Substitutions in a minibinder against methylmalonyl-CoA epimerase

The target was a bacterial methylmalonyl-CoA epimerase.

Target sequence: MKTMLIDHLGVAVADIEKALETYADLFGYKLLRGPYDDPTQQARVAFIGSGQEGDVVLELIAPLGDDSHVARTLAKGVSAYHVCYEVEDIEKTLEEFRGKGSIIVSNPVPAVAYDGRRIAWVLTPTRQLTEFVERSAPMDR

Starting binder sequence: NGEEEDRKKLIEVLEEALEKAKEADDDEFDEEDIELLKKYIELYKNKVKDIDIYEVAYLIQVYQ

Backbone model:
Amino acid sequence: MKTMLIDHLGVAVADIEKALETYADLFGYKLLRGPYDDPTQQARVAFIGSGQEGDVVLELIAPLGDDSHVARTLAKGVSAYHVCYEVEDIEKTLEEFRGKGSIIVSNPVPAVAYDGRRIAWVLTPTRQLTEFVERSAPMDR
Amino acid sequence: NGEEEDRKKLIEVLEEALEKAKEADDDEFDEEDIELLKKYIELYKNKVKDIDIYEVAYLIQVYQ
């Protein structure tokens, strides 16, 4: 039986460093990876969580630059930004999702935060923005 | 081919969102969103690359 695993939950914040302090103080969360600057996505991201195996990971997402879409998201009052799922075959996943009514809004591209593993984005039929990350980077010979 | 179909579907969904935003137009945020929706529809029609998919998704979600 095949089920898709969540890689992280994305949460928009105004300032990574302030958010790191707040989550540590309120929830005891630790910085797990990052911060990373991803200019292609106009975002600065950091991954936080309890540090316990199997527990959920939050991706804090902050604006990078004055025209960042993250800043507009925050201005509209949206804090839960997306769910990312880890997949074995990102291209096959996209085709399956397209066949079931999702719209591919970003085809696979390497991500800085994932050491070259590719990410992609779809809009589901319920109009939820959803991210995929491939489990390993493509082998290119 | 698949990418062209994806683009066409996004334009349709954005046009639907634009009509709903016009029906809801009660404040400055709705007026700004209407202009953004018009902008993104034009960008997709002109096959512009490097579109802000997060803002596009936000607009679609708000006006669905």

All structures and binding effects described here were computed, and none was measured.

Trial 1 made the substitution Gly2Gln in helix 1 of the starting binder, where the glycine only grazed target Arg98. With Gly2Gln in place, predicted binding was about the same as for the starting design, which remained the incumbent, the best design so far. The glutamine lay against target Arg98, and helix 1 gained contacts with target Asn107 and Ile103, but binder Tyr54 lost its contacts with target Gln41 and His69. The gains and losses may have cancelled.

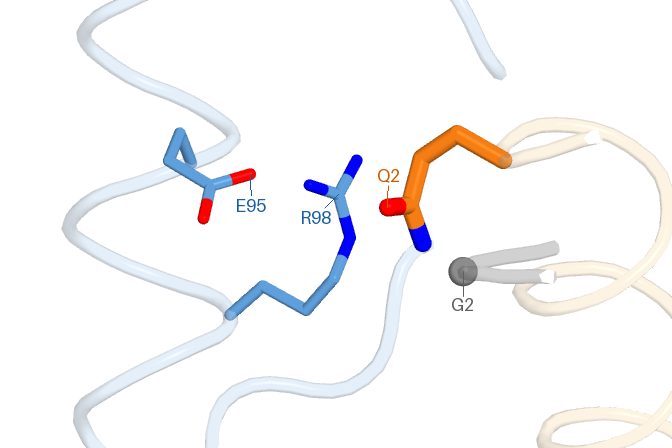
Gly2Gln beside target Glu95 and Arg98, with the old residue in gray, the new one in orange and target residues in blue. Throughout, dashed lines are the polar contacts of just the one model drawn; the text follows the consensus of the predictions, so the two can differ.

Trial 2 tested Asp33Asn in helix 2, where the aspartate formed a salt bridge with target Lys76. The substitution seemed not to matter for predicted binding and was not kept. The asparagine only brushed the lysine, which suggested that the salt bridge was dispensable when a similarly sized polar residue took over.

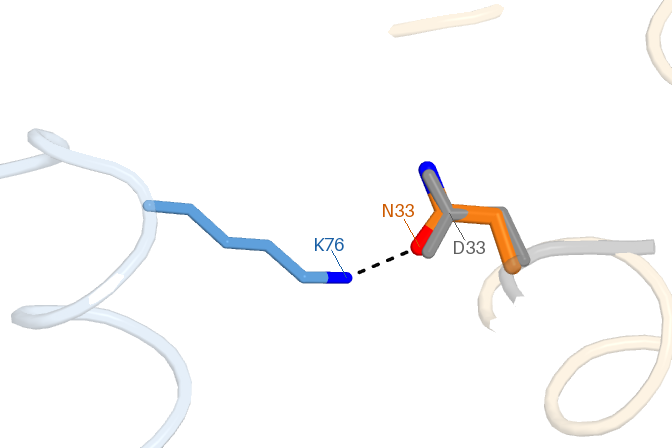
Asp33Asn beside target Lys76.

Trial 3 introduced Asp6Asn in helix 1, at an aspartate that paired with target Arg98 and rested against target Ile104. The variant was predicted to be an equivalent binder, and the incumbent stayed. The asparagine lost the salt bridge but still touched target Ile104 and added a hydrogen bond to its backbone. That bond may have compensated, although several contacts elsewhere changed too.

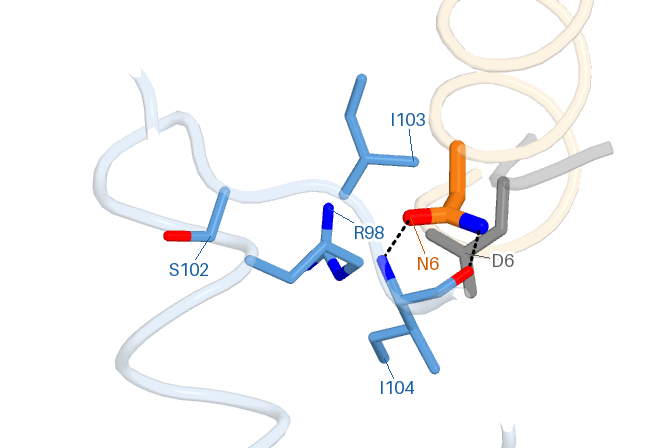
Asp6Asn with target Arg98, Ser102, Ile103 and Ile104.

Trial 4 combined Gly2Ser with Glu55Pro. The glycine had scarcely reached target Arg98, while the glutamate, in helix 3, formed a salt bridge with target Arg72. With both in place, the target was predicted to be engaged about as well as by the incumbent, and neither was kept. The serine leaned on target Arg98, the proline grazed target His69, and binder Asp30 and Tyr63 gained polar contacts with target Lys76. Proline was perhaps tolerated because the position lay near the start of the helix, where it disrupts backbone hydrogen bonding least.

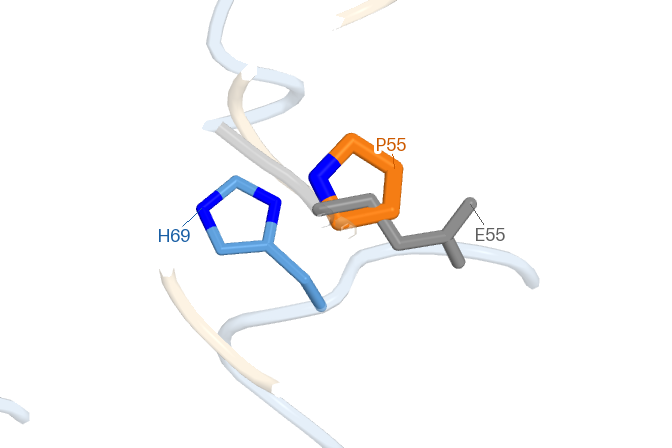
Glu55Pro near target His69, with the old binder superimposed on the new pose.

Trial 5 tested Asp33Tyr, again replacing the aspartate paired with target Lys76. The variant was expected to bind the target more weakly than the incumbent and was dropped. The tyrosine found no lasting contact with the target. Since asparagine had been tolerated, lost charge alone was an unlikely explanation, and the bulky ring probably suited the site poorly.

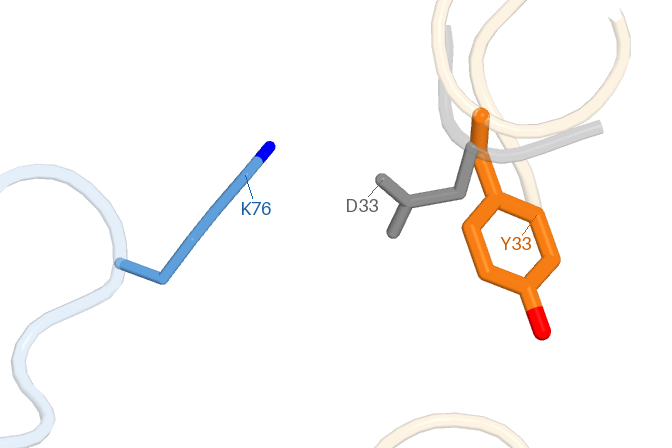
Asp33Tyr beside target Lys76.

Trial 6 made Asp6Tyr, at the aspartate that contacted target Arg98 and Ile104. Computed affinity turned out far lower, and the incumbent stayed. The binder could not be placed reliably on the target, so no new contacts could be read. One possibility was that the ring did not fit a space that accepted aspartate and asparagine.

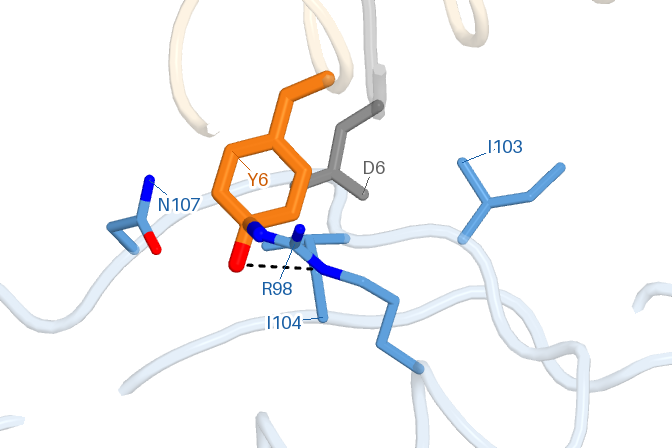
Asp6Tyr with target Arg98, Ile103, Ile104 and Asn107.

Trial 7 made Asp6Gly, removing the same side chain from beside target Arg98 and Ile104. With Asp6Gly in place, predicted binding was weaker than for the incumbent, and the substitution was discarded. The binding arrangement was again uncertain. Glycine offers no side chain for packing and tends to loosen helices, and either effect could have contributed.

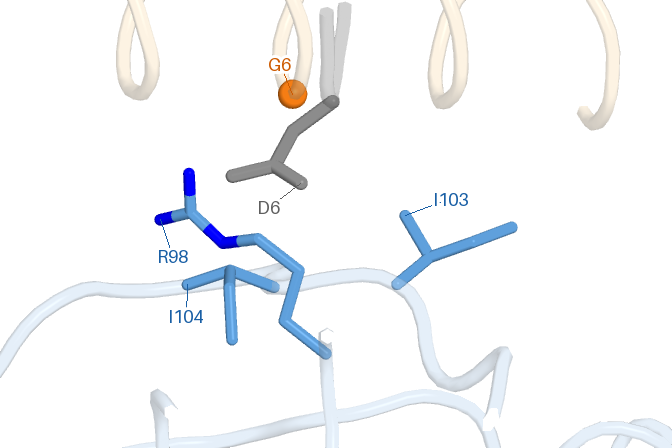
Asp6Gly with target Arg98, Ile103 and Ile104.

Trial 8 paired Asp6Tyr with Leu10His. The aspartate met target Arg98 and Ile104, and the leucine, one turn along helix 1, lay on target Ile103 and Val105. The pair seemed to hurt predicted binding severely and was dropped. No dependable pose emerged. A polar histidine might suit that hydrophobic patch poorly, but Asp6Tyr alone had already caused a large loss, so the histidine's share was unknown.

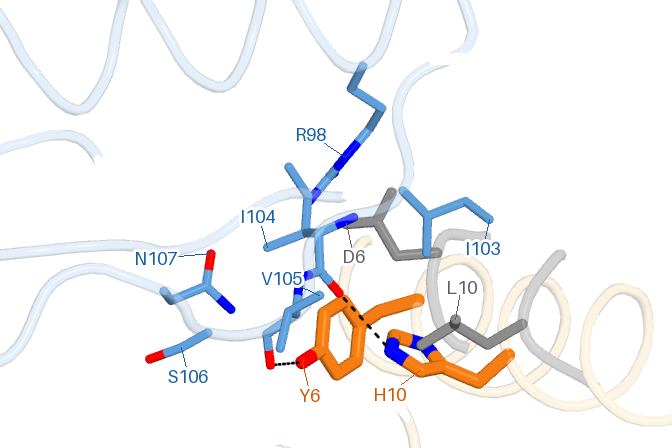
Asp6Tyr and Leu10His with target Arg98 and the stretch from Ile103 to Asn107.

Trial 9 tested Leu10Met, at the leucine touching target Ile103 and Val105. The predicted verdict was an equivalent binder, so leucine stayed. Methionine held both contacts and also reached target Leu123. A flexible hydrophobic side chain of similar size apparently did the same job, with no evident benefit from the extra reach.

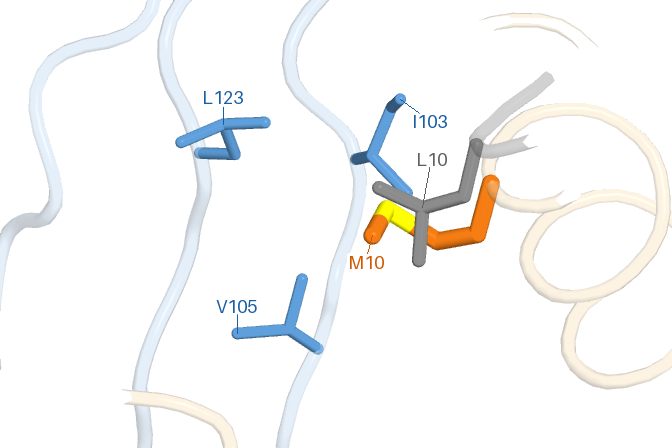
Leu10Met with target Ile103, Val105 and Leu123.

Trial 10 introduced Glu55Ser at the glutamate paired with target Arg72. With serine in place, the modelled binder engaged the target about as well as the incumbent, which was retained. The serine made only glancing contact with target His69 and Arg72. Together with the proline variant, this suggested that the salt bridge contributed little, as is common for charge pairs exposed to water.

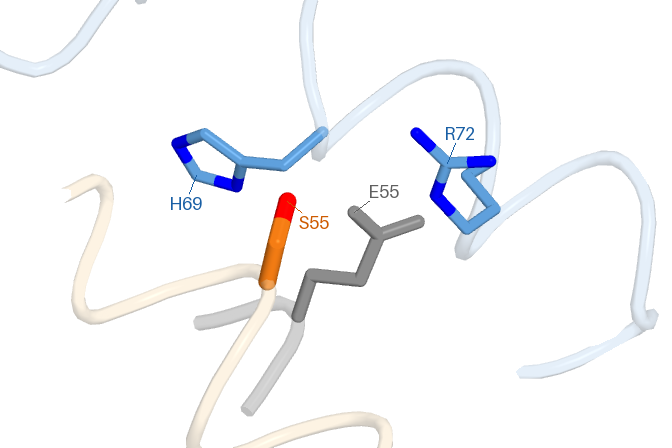
Glu55Ser with target His69 and Arg72.

Trial 11 made Ala57Leu in helix 3, where the alanine touched target Leu129. The variant was expected to bind the target more tightly and became the incumbent. The leucine reached target Val105 and Trp121 as well as Leu129, probably filling hydrophobic space over the target's strands that a methyl group had left open. The pose also shifted, so the gain may not have been purely local. Binder Val13 met target Leu123, and binder Asp30 and Val62 met target Lys76, while binder Ile53, Tyr54 and Ile60 gave up contacts with target Trp121, Gln41 and Arg127, respectively.

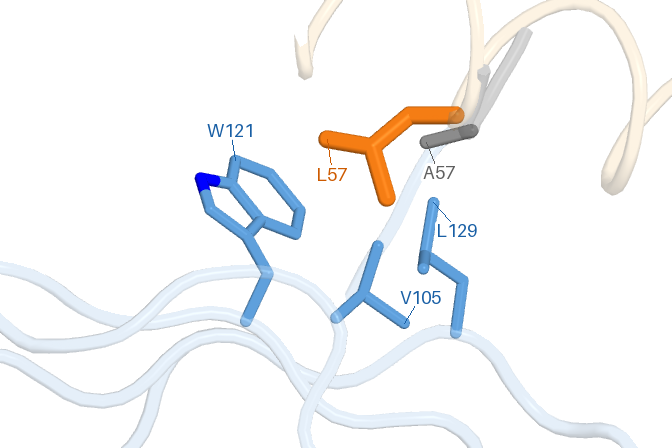
Ala57Leu with target Val105, Trp121 and Leu129, with the old binder superimposed on the new pose.

Trial 12 added Gln61Trp in helix 3 of the new incumbent, where the glutamine lightly touched target Val78, Ala80, Tyr81 and Leu129. Predicted affinity turned out lower, and the substitution was not kept. The tryptophan settled against target Val78, Tyr81 and Leu129. These contacts looked chemically reasonable and did not explain the loss.

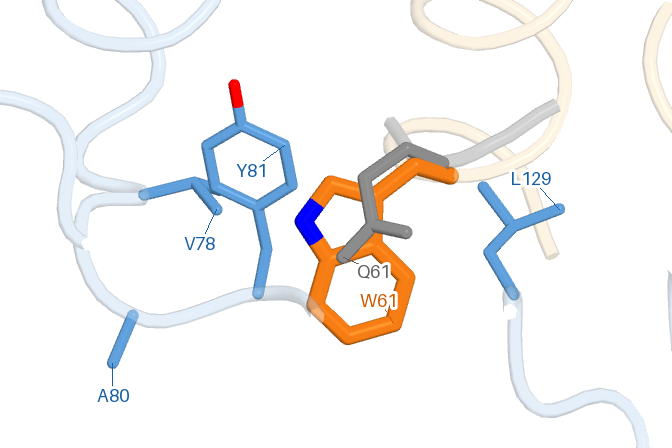
Gln61Trp with target Val78, Ala80, Tyr81 and Leu129.

Trial 13 tested Tyr58Leu in helix 3, where the tyrosine lay across the target's helical residues His69, Arg72 and Thr73. With Tyr58Leu in place, computed binding was weaker than for the incumbent, so tyrosine stayed. The leucine still touched target His69 and Thr73 but exchanged Arg72 for Tyr81. The flat aromatic ring may have covered this helix, particularly its arginine, better than a smaller branched side chain could.

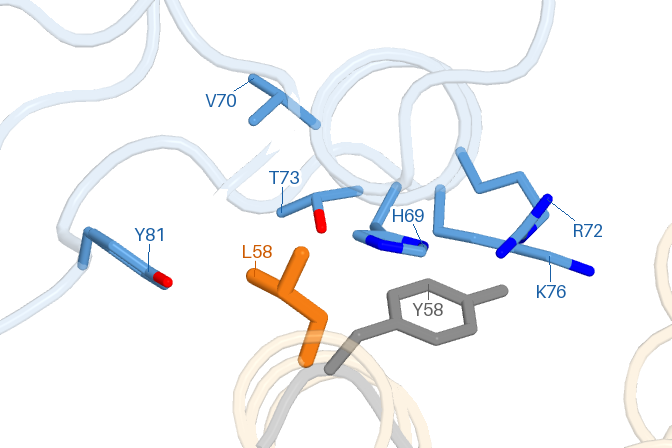
Tyr58Leu with target His69, Arg72, Thr73, Tyr81 and their neighbors.

Trial 14 combined Ala17Leu in helix 1 with Gln64Asn at the binder's C terminus. The alanine had no persistent target contact, while the glutamine lay against target Arg127 and hydrogen-bonded to its backbone. The pair seemed to help predicted binding, and both joined Ala57Leu in the incumbent. The asparagine kept the glutamine's contacts and added a hydrogen bond to the arginine's side chain, although binder Tyr54 and Ile60 lost touch with target Trp121 and Leu123, respectively. The shorter amide may have been better placed. Binder Leu17 still made no steady target contact but could have altered the binder's own packing, so neither substitution could be credited alone.

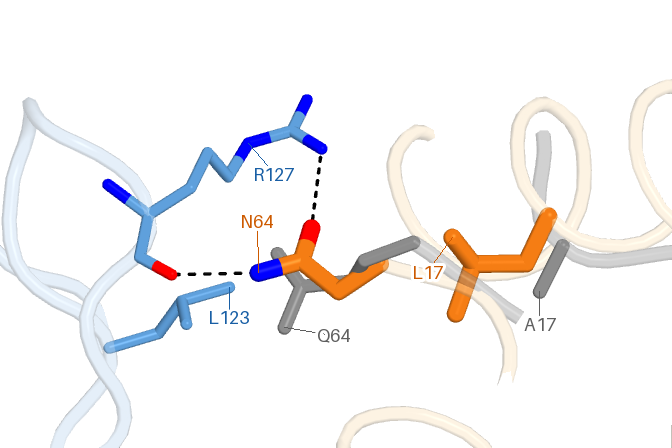
Gln64Asn and Ala17Leu with target Leu123 and Arg127.

Trial 15 combined Asp6Glu with Phe29Gln. The aspartate contacted target Arg98 and Ile104, and the phenylalanine, in a binder loop, rested on target Lys76. The variant was predicted to be an impaired binder and was dropped. The glutamate preserved the salt bridge, touched target Ile103 and Ile104, and hydrogen-bonded to the latter's backbone. However, the glutamine made no lasting target contact, and binder Leu10 came away from target Val105. Either the missing ring or a nudge to helix 1 from the longer acid could have been responsible.

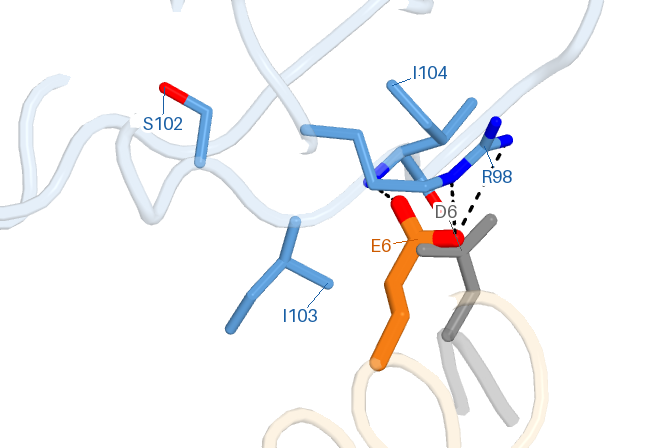
Asp6Glu with target Arg98, Ser102, Ile103 and Ile104.

Trial 16 made Asn64Arg, replacing the asparagine that hydrogen-bonded to both the backbone and the side chain of target Arg127. With arginine in place, the target was predicted to be engaged less well than by the incumbent, so asparagine stayed. The new side chain only skimmed target Arg127, Gln128 and Leu129, although binder Ile60 regained target Leu123. The likely costs were the lost hydrogen bonds and the placing of one positive charge beside another.

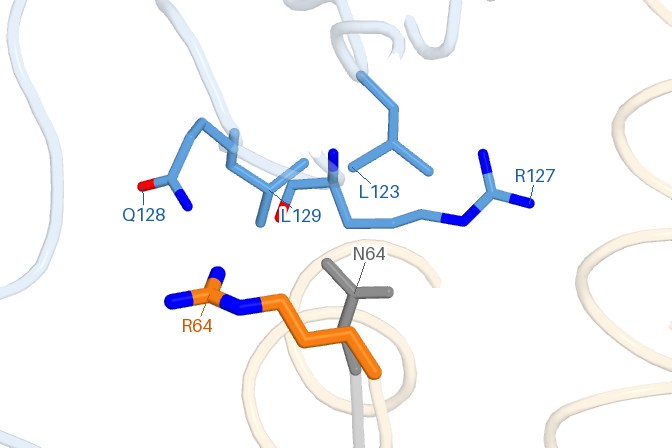
Asn64Arg with target Leu123, Arg127, Gln128 and Leu129.

Trial 17 tested Gln61Trp on the incumbent carrying Ala17Leu, Ala57Leu and Gln64Asn. Here the glutamine touched target Tyr81 and Leu129 and hydrogen-bonded to the tyrosine's backbone. The variant was expected to bind the target more tightly and became the incumbent. The tryptophan lay against target Ala80, His82, Trp121 and Leu129. Elsewhere, the backbone of binder Gly2 gained a hydrogen bond to target Arg98, and binder Tyr58 left target His69. In trial 12 the same substitution had lowered predicted affinity, with the ring lying toward target Val78 and Tyr81. The two substitutions acquired since then had perhaps let it reach a better site beside target His82 and Trp121.

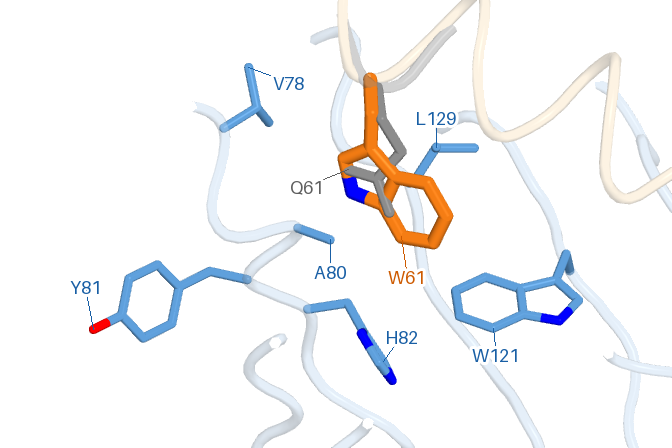
Gln61Trp with target Val78, Ala80, Tyr81, His82, Trp121 and Leu129.

The best design overall came from trial 17 and carried Ala17Leu, Ala57Leu, Gln61Trp and Gln64Asn. It was predicted to bind far better than the starting design, and its interface was modelled with confidence.

Final binder sequence: NGEEEDRKKLIEVLEELLEKAKEADDDEFDEEDIELLKKYIELYKNKVKDIDIYEVLYLIWVYN

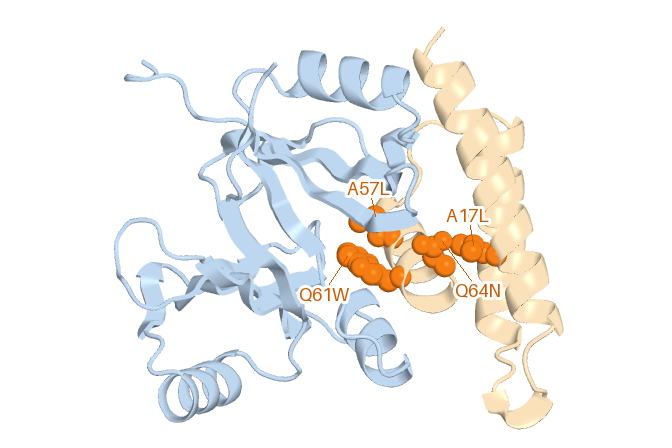
The whole final complex, with the target in pale blue, the binder in pale orange and side chains that differ from the start as orange spheres.

The predictions favored large hydrophobic side chains on helix 3, facing target Trp121 and Leu129. Leucine did better than alanine at binder position 57, and tryptophan did better than glutamine at 61, though only with Leu17 and Asn64 present in the binder. They also favored tyrosine over leucine at binder position 58, against target Arg72 and Thr73, and a neutral amide at 64 that hydrogen-bonded to target Arg127. On helix 1, they favored aspartate or asparagine at position 6, beside target Ile104, and accepted leucine or methionine at 10, over target Ile103 and Val105.

Individual salt bridges seemed to matter less, since binder positions 6, 33 and 55 each accepted a neutral polar residue. The binder changes to avoid, according to the predictions, were tyrosine at 6 above all, along with glycine at 6, tyrosine at 33, leucine at 58, arginine at 64, and Asp6Glu combined with Phe29Gln.